# Side-chain preferences at the interface between an antibody Fv and a cyanobacterial metal-binding protein

The target is a metal-binding protein from Cyanophyceae.

Target sequence: MSQHMLFICTSCAFAIGQREYRGQRGGYHLWQSLLQCQQLGQLPPTVRVQPVECLSACNRFCAMVRDRPSAIAIASPAKTTLMFGDLPALDSATAIVQLATQYVTSRDGVIPRRDRPALLQKGILARIPPVLPPQS

Starting antibody Fv, with each chain numbered sequentially: VH: QVQLVQSGAEVKKPGSSVKVSCKASGGSFITASYHWVRQAPGQGLEYLGYIAPLSGNTNYNEKFKGRVTITADKSTSTAYMELSSLRSEDTAVYYCARLRLHGLSFHIDYWGQGTMVTVSS VL: DVVMTQSPLSLPVTLGQPASISCRSSQSLLFGNGDNQLYWFQQRPGQSPRRLIYKASNRASGVPDRFSGSGSGTDFTLKISRVEAEDVGVYYCMQDLKLPLTFGQGTKLEIK

This is the structural model for those sequences.
């Protein structure tokens, strides 16, 4: 019932100054790492991992996103959507799993900065209000 | 270099419990998951379950669900496996193994030395 | 559960000769990124398992180049080009594509 979506931008660069590694963008590598975490049972079972081409609010800014490291968003209909950027493609999966676990157990999607993994304590790109009323 | 050092051998009576420790050193404890595997004398390897210390997530082999509990203490970089309601069939060497969860390749990289648990009346 | 089947289960080999061990999985171990989630471990008498090969063909650090892994999908092979006395022990394949992690039955390598 409570579907949680973890969106991964596949257009993001591997690193600043390096768009690809072994022929794939940074977002691809992070997406594959998260799928492996899911396959190994490390993500909450209610979380769906969804690749997306671009997480920007405007298509004209997709080129700017392509030159920056990976971005994610985590969402549920009744919770605040959180967006994070500038995540290292190869070293962010465990922090994202921890954030997803915190998000699933949260009532409203708000996770205090001090409680987030270190990689996710800075650089929230957006907080988007829920589509549905928060859970009681 | 990562080392996994396990607690010493134990002799237990049927119906009791055992808790084996696995202390990790020389690497990051929280960017890995810790997996428990046992080997009965003269037998192959059998999986018990794991813990990911950063998230606290666990998963147990259904065969042992209800009898196995796996925990971690981040402050001491130590994973624990507790097996309850021991039977003679639980006599085995118990190993911990580290699965790295960073970089291009998530894989098991280190094993502990093993802990012999003997269950006898 | 993914069933892992090894053959042979016993492998007597003359020193200096090649050895080959087969592992078959009940389902493909190929992950979406192109990696095969397959290991080879060596267990010498009285010791814990030692990683030889990960991702089907990658030799672990410190493992001699006489060991090689190959195969994809459901069929995998470990080869030892020239067996040495120190290679005595039991060899296991293992998959980490899905939980529970599962192992082959083991292949006991002995010197004739």

All structures and effects described here come from computational prediction, and none has been confirmed by experiment.

## Light CDR1 and the heavy-chain loops

The first design carries light Asn33Asp, which is predicted to reduce binding sharply. In the starting complex, light Asn33 of CDR1 rests against target Gln32 and forms a backbone hydrogen bond with it. With aspartate in its place, the antibody cannot be positioned reliably on the target. The two side chains are almost the same size, so the likely difficulty is the negative charge, which is costly to bury without a suitably placed partner. The starting design remains the current lead.

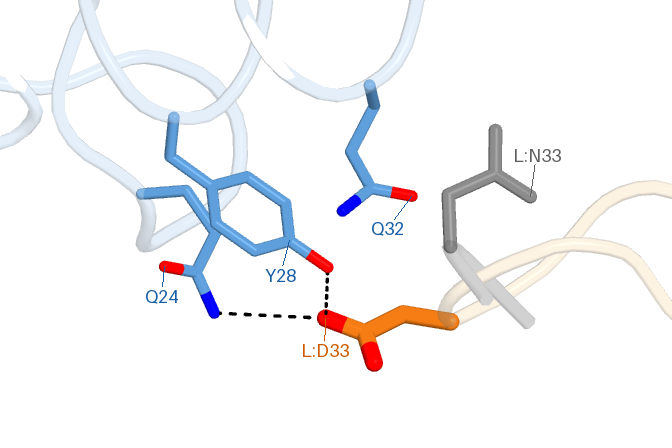
Light Asn33Asp, with the old side chain in gray, the new one in orange, and target Gln24, Tyr28 and Gln32 in blue. Each close-up shows one of several predicted models, with close polar atoms joined by dashes; the text follows the consensus of the predictions, so the two can differ.

Should heavy Leu101His and light Phe31Tyr be made together, recognition of the target is expected to deteriorate severely. Heavy Leu101 of CDR3 lies against target Gln42 and Thr94, while light Phe31 covers Leu35 and Gln36 on a target helix. Both substitutions bring polar groups into positions held by nonpolar side chains, which may disturb this packing. No dependable arrangement of the complex emerges, however, and the loss cannot be assigned to either change. Neither is retained.

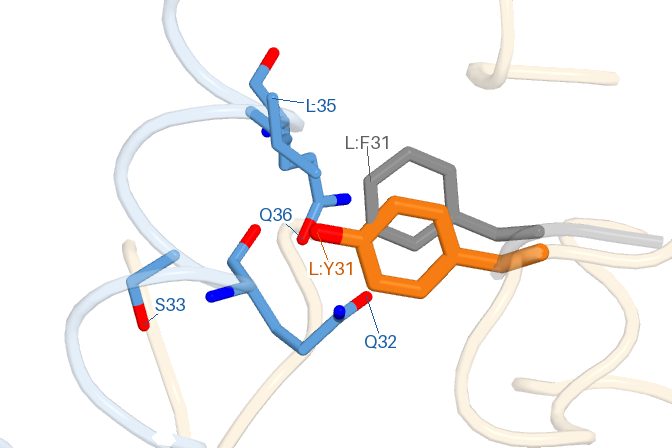
Light Phe31Tyr, laid onto the earlier design's pose, beside target Gln32, Ser33, Leu35 and Gln36.

With heavy Leu101Tyr alone, the modelled complex seems far more loosely bound. Where leucine meets target Gln42 and Thr94, tyrosine yields no trustworthy placement from which to read new contacts. Histidine and tyrosine are both rigid rings bearing polar atoms, so the two designs are consistent with a site that prefers an aliphatic side chain, although only tyrosine is tested by itself. The current lead keeps its leucine.

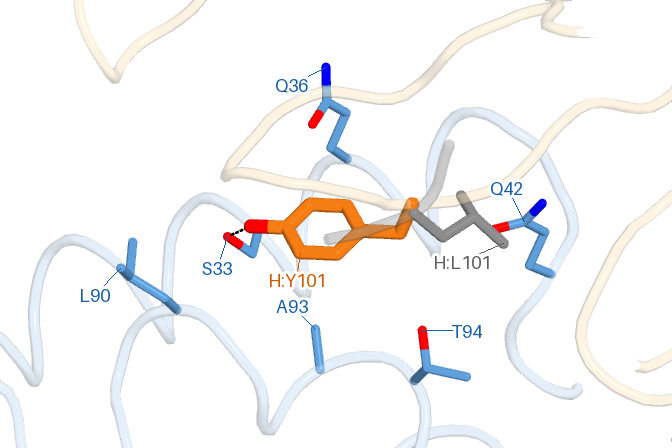
Heavy Leu101Tyr among target Ser33, Gln36, Gln42, Leu90, Ala93 and Thr94.

The heavy Asn57Gln variant is predicted to lose affinity for the target. Heavy Asn57, in CDR2, forms a hydrogen bond to the backbone of target Gln42. Glutamine offers the same amide on a side chain one methylene longer, and because a backbone partner has little freedom to adjust, the extra reach may spoil the geometry. This is an inference, since the variant's binding mode is uncertain. The substitution is set aside.

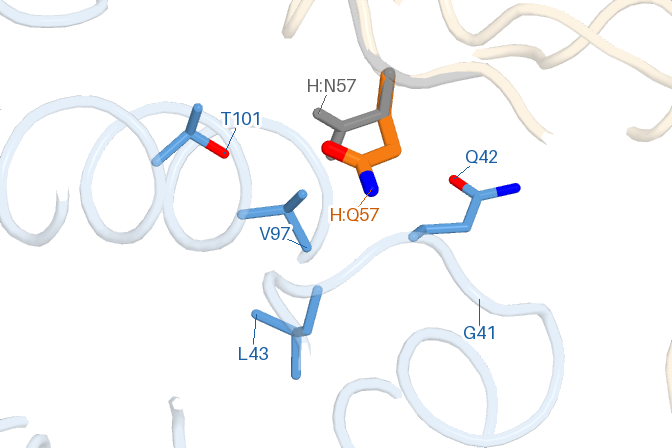
Heavy Asn57Gln near target Gly41, Gln42, Leu43, Val97 and Thr101.

## The target loops around Arg22 and Pro44

For light Asn33Leu, the prediction is enhanced binding. Whereas asparagine engages target Gln32, leucine lies against target Arg22, Gln24, Tyr28 and His29 and makes a backbone hydrogen bond to Arg22. Aromatic rings and the methylene stretches of long polar residues provide nonpolar surface, which plausibly explains why leucine fares better here than asparagine, and aspartate much worse.

The heavy chain's contacts also shift. Heavy Thr31 meets target Thr94, heavy Ser33 gains a hydrogen bond to target Gln42, and heavy Leu54 exchanges target Thr94 for Val97. Meanwhile, the hydrogen bonds from heavy Tyr50 and Asn57 to the target backbone at Gly41 and Gln42, respectively, disappear. The benefit may therefore reflect a wider resettling of the interface. This design becomes the current lead.

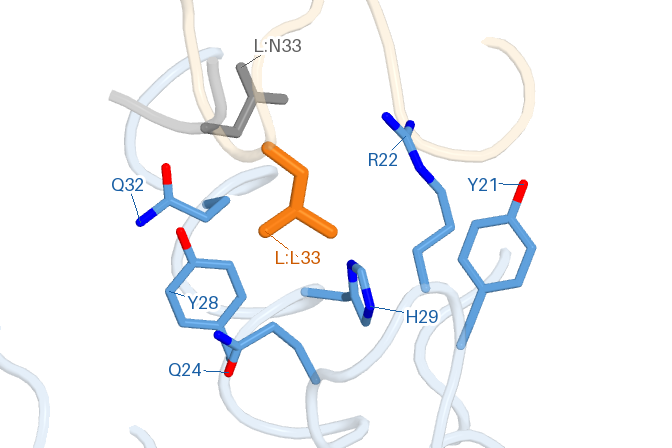
Light Asn33Leu with target Tyr21, Arg22, Gln24, Tyr28, His29 and Gln32.

If heavy Ser55Thr is added, predicted recognition deteriorates greatly. The serine, in CDR2, only grazes target Gly41, Gln42 and Thr101, whereas threonine, with its extra methyl group, settles against target Leu43 and Pro44. Heavy Ala52 also gains contact with target Gln42, but heavy Leu104 parts from target Phe14. That loss may contribute, though the contacts do not readily explain so large a decline. The current lead is unchanged.

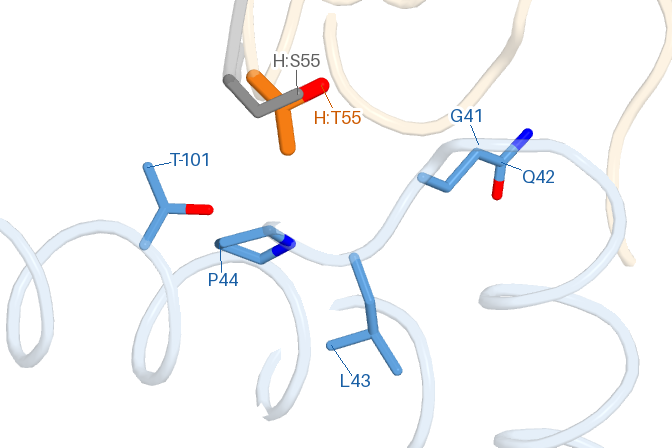
Heavy Ser55Thr beside target Gly41, Gln42, Leu43, Pro44 and Thr101.

With heavy Ile108Leu and light Leu33Asn, the computed complex seems much more loosely bound. Heavy Ile108 has no consistent contact with the target, so any effect there is probably indirect, perhaps through the shape of CDR3. The light-chain reversion removes the leucine that lies against target Arg22, Gln24, Tyr28 and His29. The pair gives no reliable structure of the complex, and the share of each substitution is unknown. Both are dropped.

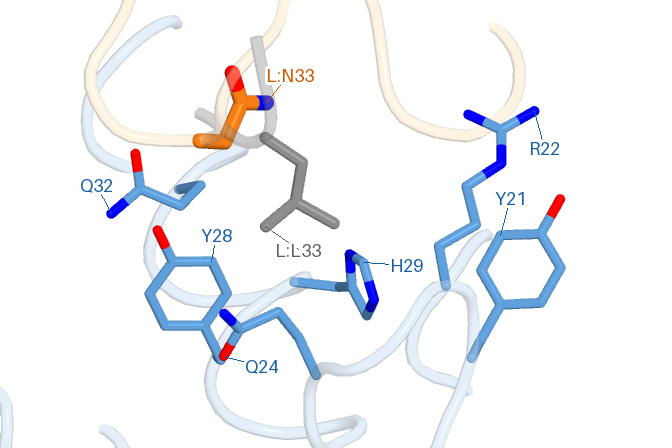
Light Leu33Asn with target Tyr21, Arg22, Gln24, Tyr28, His29 and Gln32.

The light Asp35Asn variant is expected to lose much of its affinity. In the current lead, light Asp35 forms a salt bridge with target Arg22, the same arginine that light Leu33 touches. Asparagine preserves the shape but removes the charge, and the antibody no longer takes up a well-defined position. The charge pair thus appears important, and the aspartate stays. Comparison with light position 33 shows how local such preferences are: aspartate is favored at one site and disfavored two residues away.

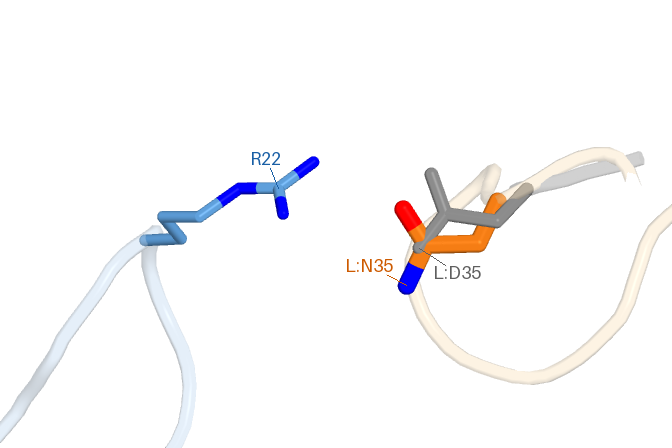
Light Asp35Asn next to target Arg22.

## The target surface around Leu90 and Thr94

Heavy Thr31Ser is predicted to do essentially nothing to binding. The threonine, in CDR1, rests on Thr94 and Gln98 of a target helix, while serine, lacking the methyl group, merely brushes Thr94. Since this contact can be thinned at no evident cost, it probably contributes little. The substitution offers no advantage and is not carried forward.

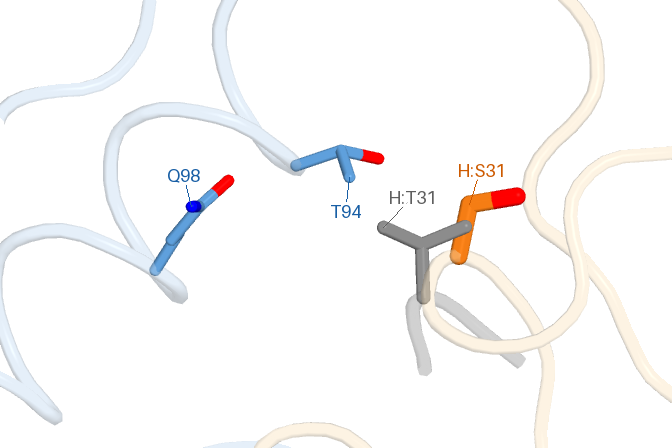
Heavy Thr31Ser facing target Thr94 and Gln98.

Should heavy Leu104Gln be combined with light Leu33Asn, recognition is predicted to deteriorate. Heavy Leu104 of CDR3 sits among target Phe14, Tyr21, His29, Ala89 and Leu90, with backbone hydrogen bonds to target Ser33 and Gln36. Glutamine keeps only Leu90, through packing and a hydrogen bond between the two backbones. Light Asn33 gives up the leucine's contacts and scarcely reaches target Gln32, although light Gly32 gains a backbone hydrogen bond to target Tyr28. Both amides seem ill suited to these largely nonpolar surfaces, but the reversion alone could account for the decline. The current lead retains both leucines.

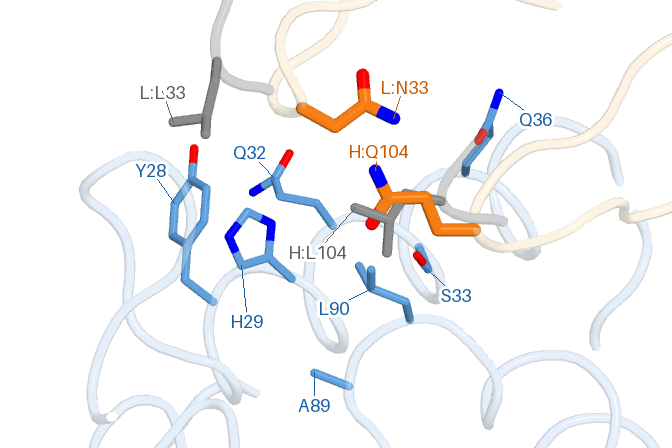
Heavy Leu104Gln and light Leu33Asn with target Tyr28, His29, Gln32, Ser33, Gln36, Ala89 and Leu90.

## The CDR3 loops and their surroundings

With light Leu99Asn, the modelled complex appears far more loosely bound. Light Leu99 of CDR3 meets target Leu40 at the end of a helix, a hydrophobic pairing present from the start. Asparagine is polar and would presumably cover that leucine poorly while losing some of its own hydration. The variant cannot be placed with any certainty, and it is discarded.

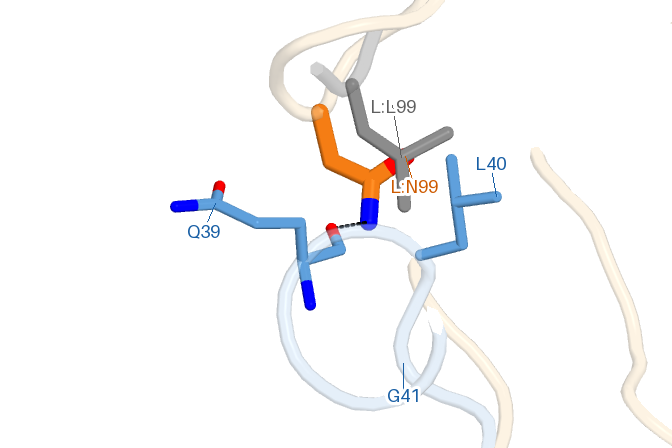
Light Leu99Asn beside target Gln39, Leu40 and Gly41.

The light Pro100Leu variant is predicted to gain affinity for the target. Neither proline nor leucine makes a lasting target contact at this position. Elsewhere, heavy Tyr50 recovers its hydrogen bond to the backbone of target Gly41, and light Leu33 loses touch with target His29. Replacing proline relaxes a backbone constraint and may alter how light CDR3 sits against the heavy chain, but the contacts do not establish a cause. This design, carrying light Leu33 and Leu100, becomes the current lead.

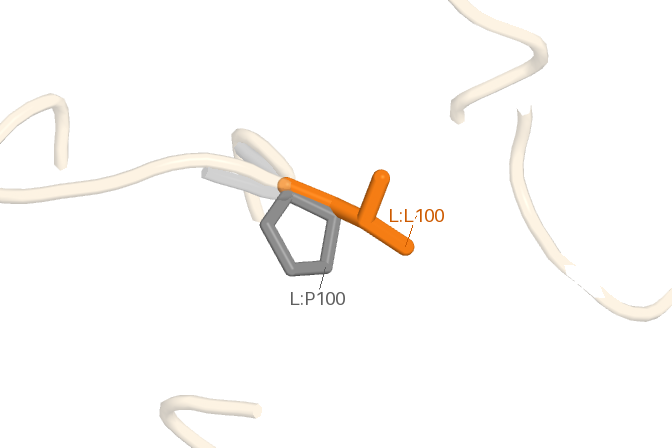
Light Pro100Leu, with no target residue close enough to be drawn.

For heavy Leu101His together with heavy Ser105Asp, the prediction is strongly reduced binding. In the current lead, heavy Leu101 lies against target Ala93, and heavy Ser105 makes only glancing contact with target Gln36. The variant has no dependable binding mode. Its outcome matches those of the earlier designs that put a ring at heavy position 101, but the new charge at position 105 could also be responsible. Neither substitution is kept.

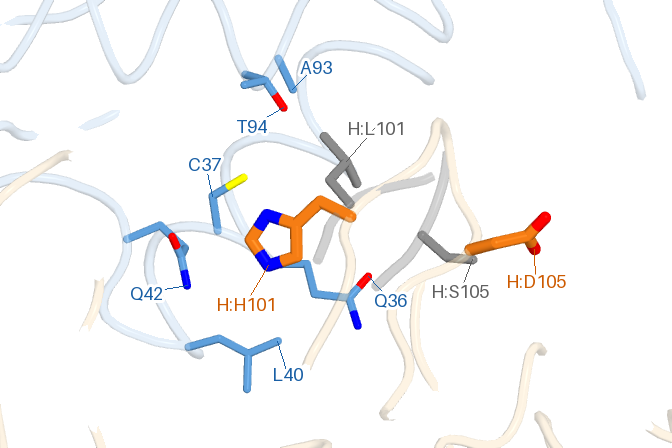
Heavy Leu101His and Ser105Asp with target Gln36, Cys37, Leu40, Gln42, Ala93 and Thr94.

If heavy Ser55Thr and light Asp96Leu are made together, recognition is expected to improve. Light Asp96 hardly reaches target Leu40, whereas leucine packs against it, replacing a charge beside a hydrophobic residue with a matching surface. Heavy position 55 moves from marginal contacts to packing against target Pro44 and Thr101. In addition, heavy Leu54 reaches target Thr101, and light Gln37 forms a hydrogen bond to target Gln36. Heavy Leu104 loses its contact with target Ala89 and its backbone hydrogen bonds to target Ser33 and Gln36.

Because heavy Ser55Thr alone is strongly unfavorable in an earlier design, it is tempting to credit light Leu96. That substitution is not tested separately, however, and the background now includes light Leu100, so the gain can be assigned only to the pair. Both enter the current lead.

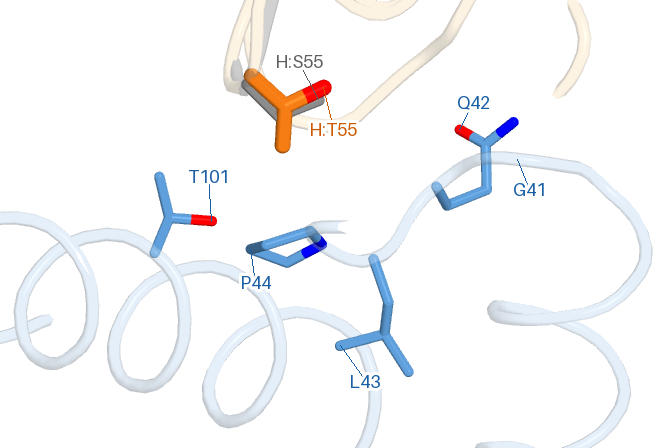
Heavy Ser55Thr with target Gly41, Gln42, Leu43, Pro44 and Thr101.

With heavy Leu104Phe, the computed complex seems about as tightly bound as before. Phenylalanine keeps the leucine's contacts with target Phe14, Tyr21, His29 and Leu90 and adds Ala89. The site evidently has room for a larger hydrophobic side chain, but the added contact brings no clear benefit, and leucine is retained.

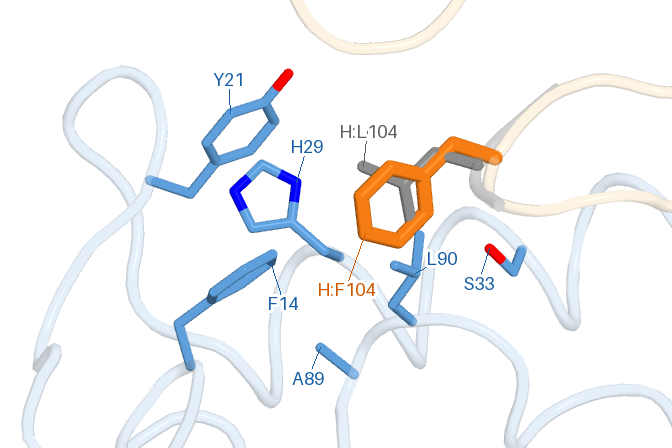
Heavy Leu104Phe among target Phe14, Tyr21, His29, Ser33, Ala89 and Leu90.

## The interface as a whole

The best design overall combines heavy Ser55Thr with light Asn33Leu, Asp96Leu and Pro100Leu. It is predicted to bind far better than the starting antibody, although its interface is modelled with only moderate confidence.

Final sequence: VH: QVQLVQSGAEVKKPGSSVKVSCKASGGSFITASYHWVRQAPGQGLEYLGYIAPLTGNTNYNEKFKGRVTITADKSTSTAYMELSSLRSEDTAVYYCARLRLHGLSFHIDYWGQGTMVTVSS VL: DVVMTQSPLSLPVTLGQPASISCRSSQSLLFGLGDNQLYWFQQRPGQSPRRLIYKASNRASGVPDRFSGSGSGTDFTLKISRVEAEDVGVYYCMQLLKLLLTFGQGTKLEIK

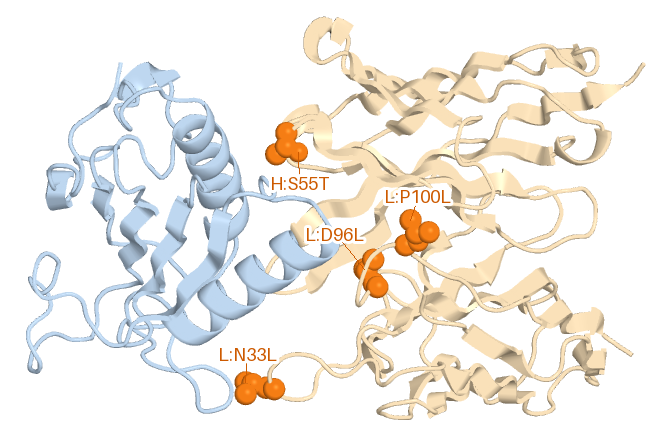
The whole final complex, with the target in pale blue, the antibody in pale orange, and the side chains that differ from the start as orange spheres.

The predictions favor hydrophobic side chains at three patches of the target. Light Leu33 covers target Arg22, Gln24 and Tyr28. Light Leu96 and Leu99, joined by heavy Leu99, gather around target Leu40. Heavy position 104 occupies the site formed by target Phe14, Tyr21, His29 and Leu90, where leucine and phenylalanine serve about equally. The rings of light Phe31 and heavy Phe106 also lie along the target helix around Gln36, although their individual contributions are untested.

Among the polar contacts, the predictions favor a negative charge at light position 35, opposite target Arg22, and the short amide of heavy Asn57, which joins heavy Tyr50 in bonding to the target backbone around Gly41. Heavy position 31 accepts threonine or serine. Leucine is preferred to proline at light position 100 despite making no steady contact, and threonine at heavy position 55 is supported only in the company of light Leu96 and Leu100.

On the same computed evidence, a binder should avoid aspartate or asparagine at light position 33, asparagine at light positions 35 and 99, the longer amide of glutamine at heavy position 57, and tyrosine, and possibly histidine, in place of heavy Leu101.